# Fitting a minibinder to the loops and strand edge of a cupredoxin-like domain

A surface made of loops and an exposed strand poses an awkward chemical problem. Backbone groups and acidic side chains lie among small nonpolar patches, so a binder that covers the patches also strips water from polar atoms, which then need new partners. The target here, an EfeO-type cupredoxin-like domain-containing protein from an Actinomycetes bacterium, offers such a surface.

Target sequence: MTKVRMFTLALAVGGSLALAACGGGNGGGGEGTTGPATETPATTAPTATTTGGPVVVTITAPSGAANSGFAEKSVSAPADTPFTIHFVNDDPGIPHNVQIFEGQDTSGEPIWAPEGDALITGPGEVDYEIPALPAGTYTFNCLAHPTTMVGTLTVS

Starting minibinder, 63 residues: QSSYSFNPLEFFERLVRENPDDYYEQFREWYRENVQDDPEEFEQFFRTMFRRYLRRLRERLLQ

Computed backbone of the complex, before any changes:
Amino acid sequence: MTKVRMFTLALAVGGSLALAACGGGNGGGGEGTTGPATETPATTAPTATTTGGPVVVTITAPSGAANSGFAEKSVSAPADTPFTIHFVNDDPGIPHNVQIFEGQDTSGEPIWAPEGDALITGPGEVDYEIPALPAGTYTFNCLAHPTTMVGTLTVS
Amino acid sequence: QSSYSFNPLEFFERLVRENPDDYYEQFREWYRENVQDDPEEFEQFFRTMFRRYLRRLRERLLQ
């Protein structure tokens, strides 16, 4: 009950969720909406060699994934190449998705998320189209289960 | 198959608009019933939704 009242007060006008959760976001003055995110219009012509069909990486939420995590704990994709995440939700009745973060810190904004923060409720599947990413280590998680459903995406 | 898609930010926005005094409890109860009975995961999800809601609200006001 106390937490509900605290959050309600924070939301009435001047409060912020970051304040209620962690003692306040530094975003009190919130920087403006600096221009639209640079869409990566880098439809770079594929290296014209033997690039076969599109790169597809499968990520699966098995039954019970809210407690056990994604089936894949570590996946990889080629650097500087758009790829598809084929997301399979085999967890009946439970909503899941995939978001991608640079590095290992998931407390900020993802560098990629489904349009509208969409979740899919199992059973079902969806293909996510990921833009070319620089080589590096990335983290993926589920928006609805951000600490129990986490894995590593290695781009190289 | 993607027909089971659900937009949690739109749902959250509707709860805030229609139930300004009770949206937190309604969102928490919905999560417990439909997602997971895990208060810590709920708090992380709620924080994310609220942060994204505020950003979206700011964008609409500045348009």

Every structure and effect on binding below is a computed prediction, plausible perhaps, but never measured.

The starting binder pairs its amino-terminal backbone with target Leu119 and Thr121. Its second and third helices meet the target loop from Leu143 to Thr148, and arginines on the third reach target Glu109 and Asp117. Each mutant makes one substitution in the best design so far and is compared with that design. Substituted residues always belong to the binder.

## The third helix

The first mutant has tyrosine in place of Phe45, a large predicted impairment. Both rings rest against target Leu143 and Ala144, but the binder shifts, losing the packing of its Tyr4 against target Thr121 and the hydrogen bond from its Gln36 to target Asn67. The added hydroxyl gains no target partner and may crowd a snug nonpolar site. Phe45 stays.

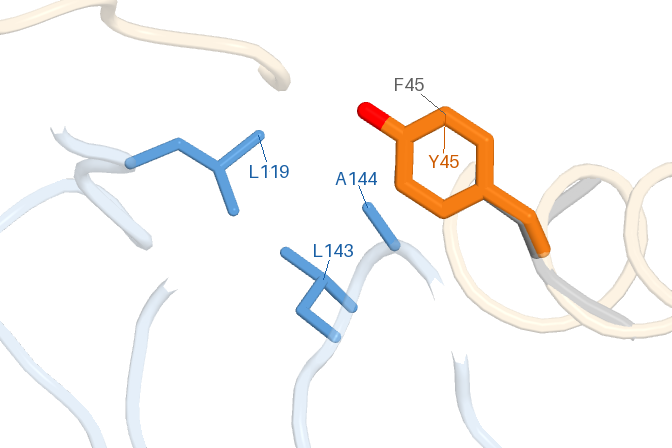
Tyrosine (orange) in place of Phe45 (gray, overlaid), with target Leu119, Leu143 and Ala144 in blue. These views use one predicted model apiece and draw its polar contacts as dashes; a bond that most other predictions lack is treated as absent in the text.

Glycine in place of Glu43 does not appreciably alter predicted binding. Neither residue keeps steady contact with the target. The binder moves, giving up the same Tyr4 packing and the hydrogen bond from its Arg51 to the backbone of target Gly108, which suggests that both are dispensable. Glu43 stays.

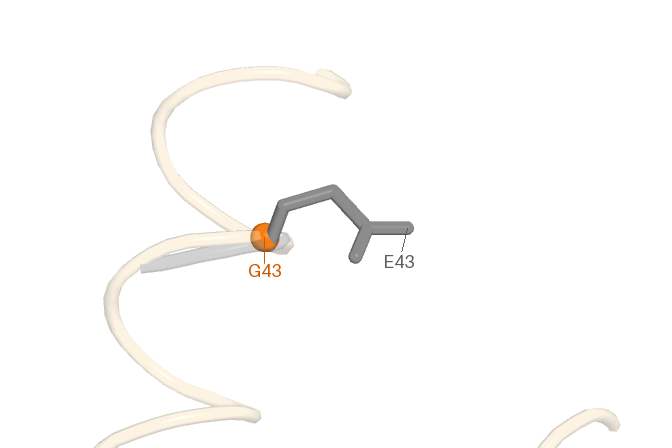
Glycine in place of Glu43, with no target residue near enough to draw.

If we introduce leucine in place of Phe50, we can expect steady binding. Although the binder repositions, neither the ring nor the smaller branched side chain has a lasting target contact to gain or lose. Phe50 is retained.

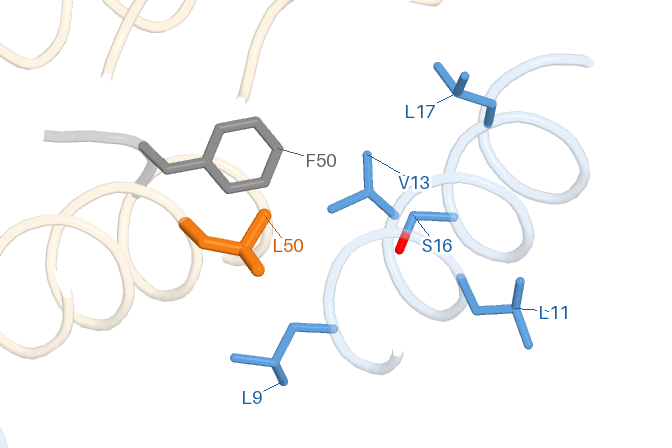
Leucine in place of Phe50, with target Leu9, Leu11, Val13, Ser16 and Leu17.

A binder with aspartate in place of Glu43 is predicted to be comparable to the best design so far. The shorter acid also stays clear of the target, and the bond to target Gly108 again disappears without evident cost. The substitution is not adopted.

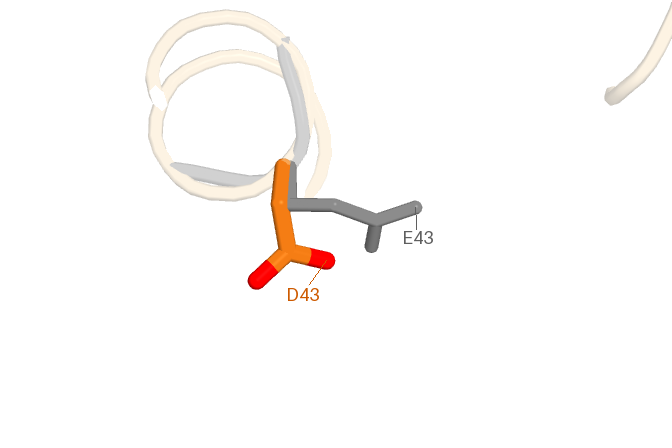
Aspartate in place of Glu43, with no target residue within drawing range.

With glutamate in place of Arg51, the modelled grip loosens. Arginine forms a salt bridge with target Glu109 and a hydrogen bond to target Gly108, whereas glutamate only grazes target Ser107. Binder Arg52 also loses its bridge to Glu109. Since the Gly108 bond appears expendable, the likelier cause is the charge reversal near an acidic residue. The starting design remains the best so far.

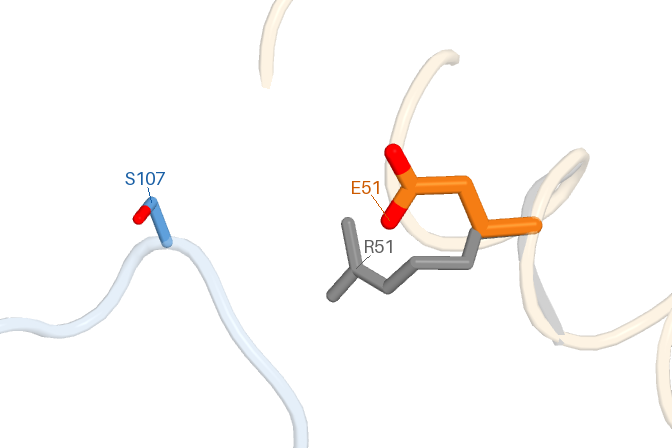
Glutamate in place of Arg51, with target Ser107.

## The strand and the target's Leu143–Thr148 loop

Serine in place of Asn7 is a predicted improvement. Both residues, at the end of the binder's strand, hydrogen-bond to the backbone of target Gly116, so the contacts do not explain the gain. The binder does shift, and a shorter side chain may make that bond more comfortably. Ser7 is carried forward.

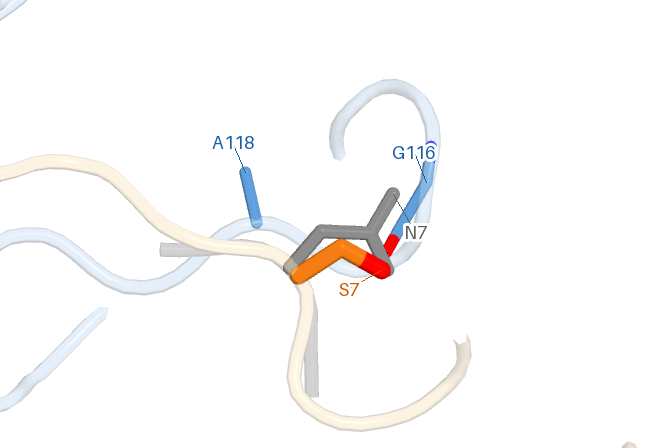
Serine in place of Asn7, with target Gly116 and Ala118.

Introduced into this design, aspartate in place of Glu41 impairs predicted binding. From the third helix, glutamate lies along target His145, Pro146 and Thr147 and hydrogen-bonds to the side chains and backbone of target Thr147 and Thr148. Aspartate preserves most of this network but loses the backbone bond to Thr148, presumably because it is a methylene group too short. Glu41 stays.

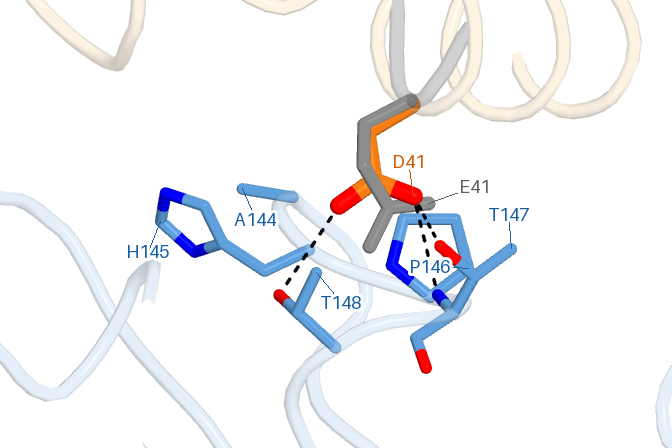
Aspartate in place of Glu41, with target Ala144 through Thr148.

If we put phenylalanine in place of Tyr31, we can expect much looser binding. This second-helix tyrosine hydrogen-bonds to the backbone of target Ala144, a residue that phenylalanine merely brushes. The side chains differ only by a hydroxyl, which points to that bond as the cause, and Tyr31 is kept. Compare binder position 45, where adding a hydroxyl is costly: the group's worth seems to depend on having room and a partner.

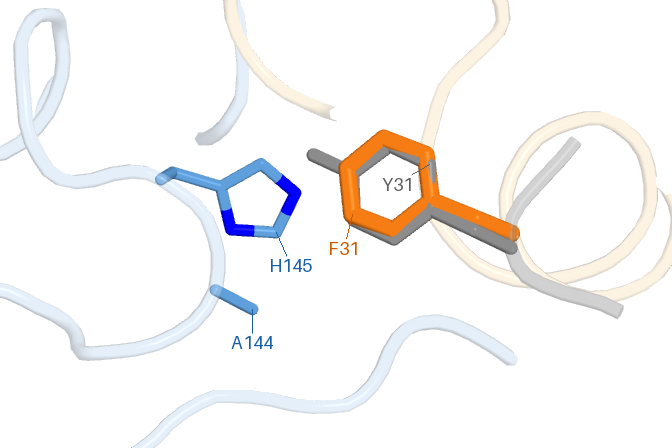
Phenylalanine in place of Tyr31, with target Ala144 and His145.

A binder with tryptophan in place of Phe45 is predicted to be far weaker than the best design so far. It cannot be placed reliably on the target, so its contacts are unknown. Together with the tyrosine mutant, it suggests that the space beside target Leu143 and Ala144 takes little more than a phenyl ring. Phe45 stays.

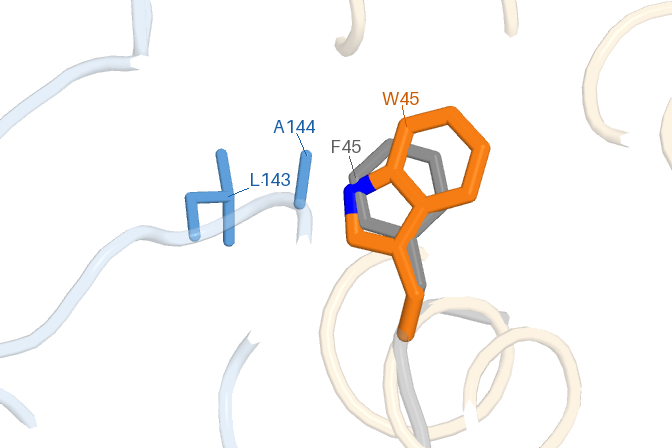
Tryptophan in place of Phe45, laid onto the earlier design's pose, with target Leu143 and Ala144.

## The binder's amino-terminal region

With phenylalanine in place of Arg14, the computed grip neither tightens nor loosens. Neither side chain at this first-helix position engages the target consistently in these models, which may be why trading a charge for a ring matters so little. Arg14 remains.

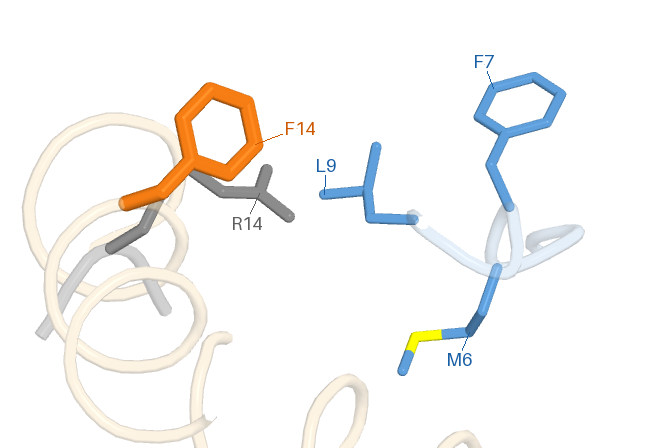
Phenylalanine in place of Arg14, with target Met6, Phe7 and Leu9.

Tyrosine in place of Ser5 is a predicted impairment. In the strand, serine lightly touches target Leu11, Val13, Ala118, Leu119 and Ile120. Tyrosine keeps only glancing contact with Ala118 and Leu119 as the binder shifts. Its bulk may disturb the strand's seating without adding useful packing, though such faint contacts are weak evidence. Ser5 stays.

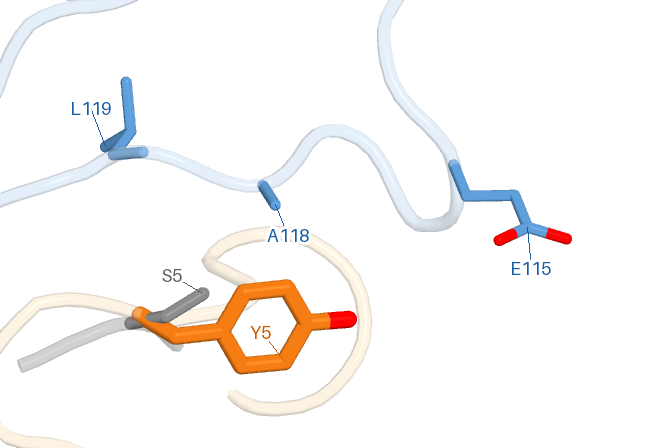
Tyrosine in place of Ser5, with target Glu115, Ala118 and Leu119.

Phenylalanine in place of Ser3 leaves predicted binding essentially unaltered. Serine, in the loop before the strand, skims target Val13, Thr121 and Pro123. The ring settles against target Ile120 and Gly124, and binder Glu41 gains packing against target Thr148. Extra contact brings no clear benefit, perhaps because ordering a chain end has its own cost, and Ser3 is kept.

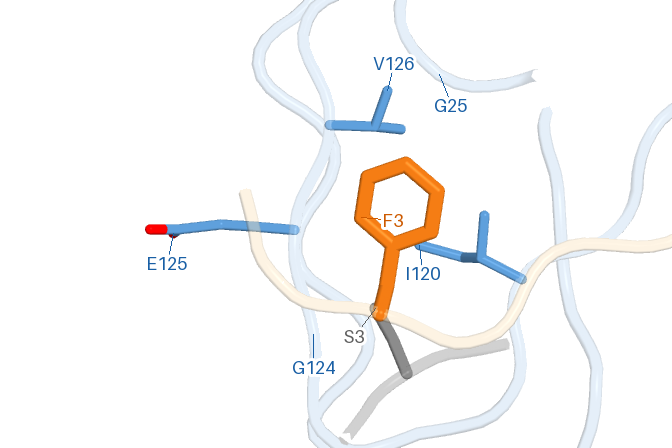
Phenylalanine in place of Ser3, with target Gly25, Ile120, Gly124, Glu125 and Val126.

A binder with phenylalanine in place of Tyr4 is expected to match the best design so far. Either residue hydrogen-bonds to target Thr121 backbone to backbone, an interaction that needs no side-chain hydroxyl. Tyr4 remains.

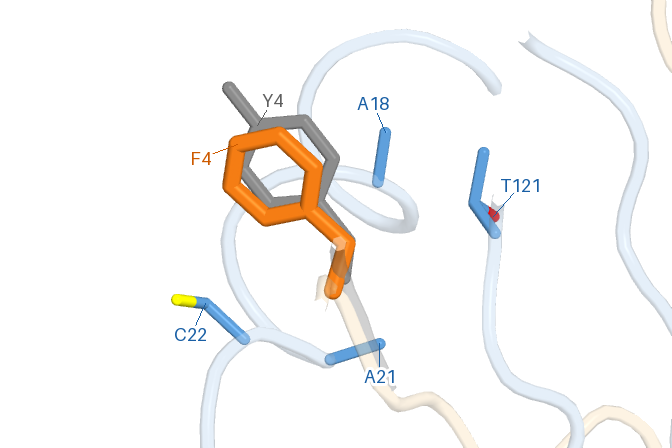
Phenylalanine in place of Tyr4, with target Ala18, Ala21, Cys22 and Thr121.

## The helices around target Asp117 and beyond

With tyrosine in place of Arg52, the predicted grip loosens sharply. This third-helix arginine hydrogen-bonds to target Gln99, lies against target Pro110 and Asp117, and forms a salt bridge with the latter. No trustworthy arrangement emerges for the mutant complex, but a neutral ring cannot supply that charge pairing, a plausible reason for the loss. Arg52 stays.

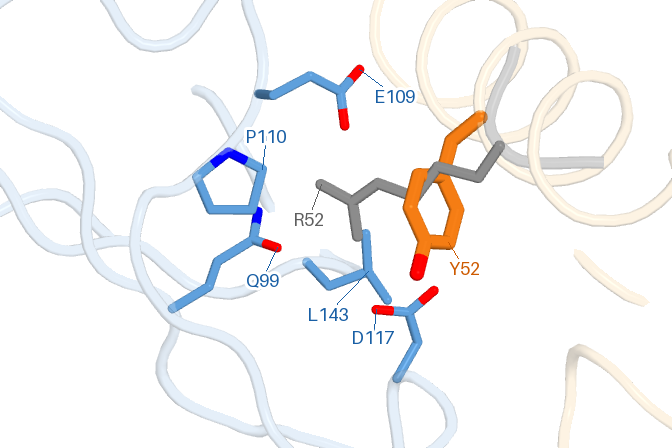
Tyrosine in place of Arg52, laid onto the earlier design's pose, with target Gln99, Glu109, Pro110, Asp117 and Leu143.

The modelled hold of the mutant with tyrosine in place of Glu41 weakens greatly. Tyrosine still hydrogen-bonds to target Thr147 and Thr148 but misses the backbone of Thr147. Binder Val35 and Gln36 lose their packing against target His145, although Gln36 gains a hydrogen bond to it and binder Met49 reaches target Asp117. Given the aspartate result, this loop seems to prefer a carboxylate at glutamate's reach. Glu41 is retained.

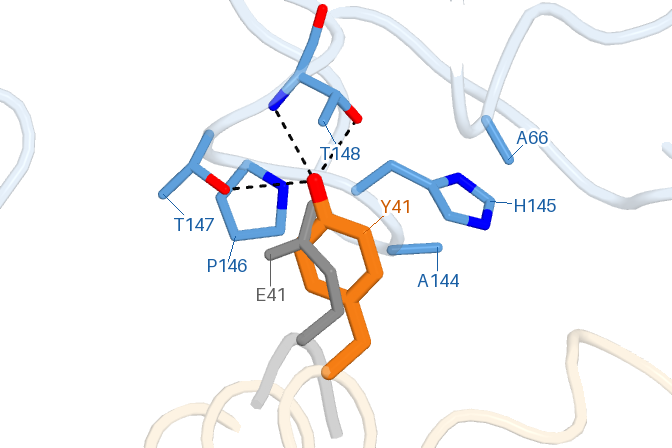
Tyrosine in place of Glu41, with target Ala66 and Ala144 through Thr148.

Alanine in place of Pro8 is a predicted improvement. At the start of the first helix, both residues nestle against target Asp117 and Leu119, but alanine adds backbone hydrogen bonds to target Gly116 and Asp117. Binder Leu9 now also bonds to the Gly116 backbone. Proline lacks an amide hydrogen, so restoring that donor probably helps the helix end engage the target loop. Elsewhere, binder Glu41 gains packing against target Thr148, while binder Gln36 loses it against target His145. Ala8 is carried forward with Ser7.

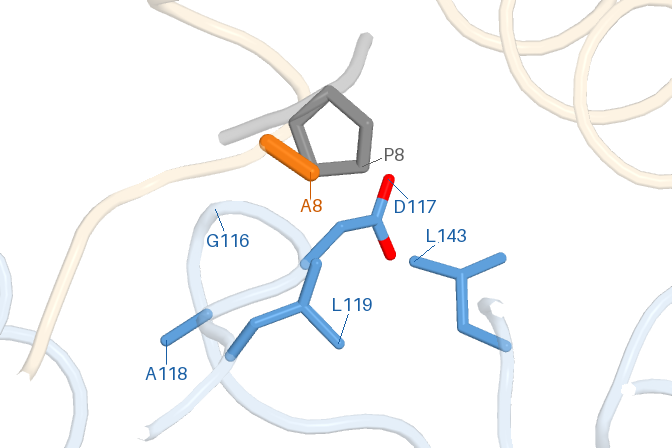
Alanine in place of Pro8, with target Gly116 through Leu119 and Leu143.

Introduced into the best design so far, tyrosine in place of Met49 severely impairs predicted binding. The third-helix methionine rests on target Leu143. Tyrosine touches target Asp117 as well, and binder Gln44 and Arg51 gain contacts. However, binder Ala8 loses its backbone bond to Asp117 and its packing against target Leu119, and binder Phe6 leaves target Pro95. The rigid ring appears to make room for itself at their expense. Met49 stays.

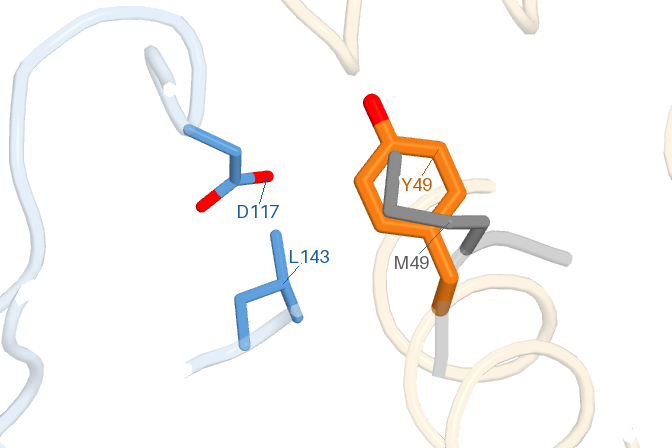
Tyrosine in place of Met49, with target Asp117 and Leu143.

If we introduce aspartate in place of Glu10, we can expect little change in binding. The shorter first-helix side chain gives up a marginal contact with target Ser16, while binder Ser5 gains a hydrogen bond to the backbone of target Leu119. These effects may be small or may cancel, and Glu10 is kept.

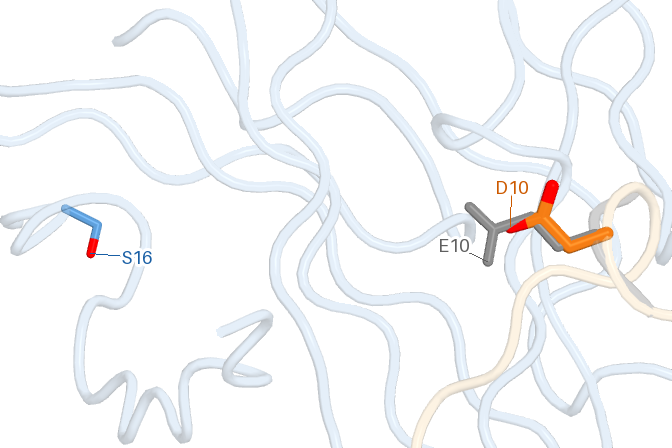
Aspartate in place of Glu10, with target Ser16.

A binder with isoleucine in place of Leu15 is predicted to be on a par with the best design so far. Leucine, in the first helix, leans against target Phe7, whereas its isomer makes no persistent target contact. That packing apparently contributes little. Leu15 remains.

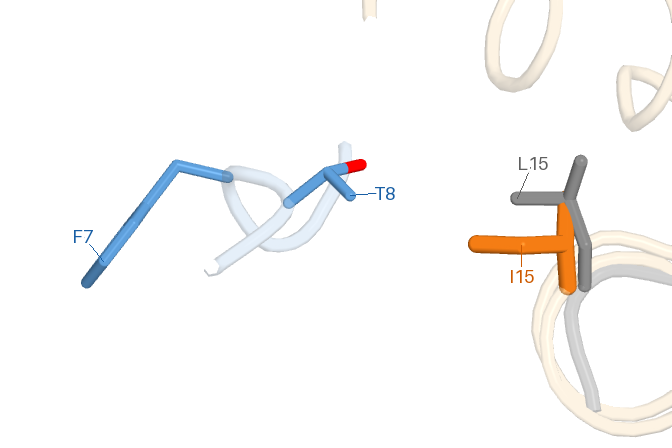
Isoleucine in place of Leu15, with target Phe7 and Thr8.

## The whole interface

The best design overall has serine in place of Asn7 and alanine in place of Pro8. It is predicted to bind better than the starting design, and its interface is modelled with confidence.

Final sequence: QSSYSFSALEFFERLVRENPDDYYEQFREWYRENVQDDPEEFEQFFRTMFRRYLRRLRERLLQ

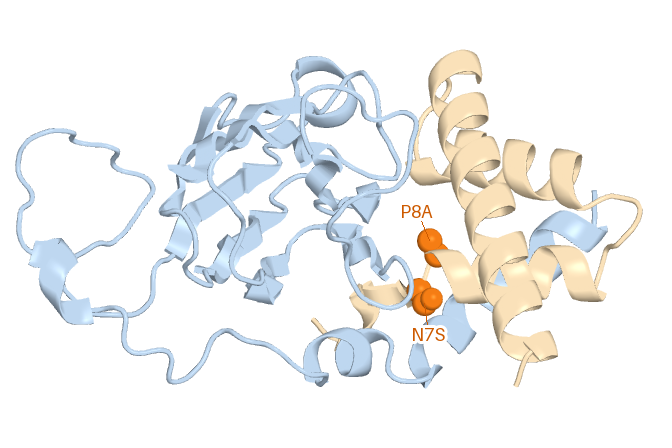
The final complex, with the target pale blue, the binder pale orange and the side chains that differ from the start as orange spheres.

Along target Gly116 to Thr121, the predictions favor backbone pairing through binder positions 4, 6, 8 and 9, with small side chains at 5, 7 and 8. Serine suits position 7, and position 8 does better with alanine's free amide hydrogen than with proline.

At the target loop from Leu143 to Thr148, they favor a close match of size and polarity: glutamate's full reach at binder position 41, a tyrosine hydroxyl at 31, a plain phenyl ring at 45 and flexible methionine at 49. Opposite target Glu109 and Asp117, they favor positively charged arginines at binder positions 51 and 52.

Binder positions 3, 4, 10, 14, 15, 43 and 50 tolerate the substitutions tried, without predicted gain. The changes to avoid, on these predictions, are new or larger aromatic side chains at 5, 41, 45, 49 or 52, a shortened acid at 41, a negative charge at 51 and loss of the hydroxyl at 31.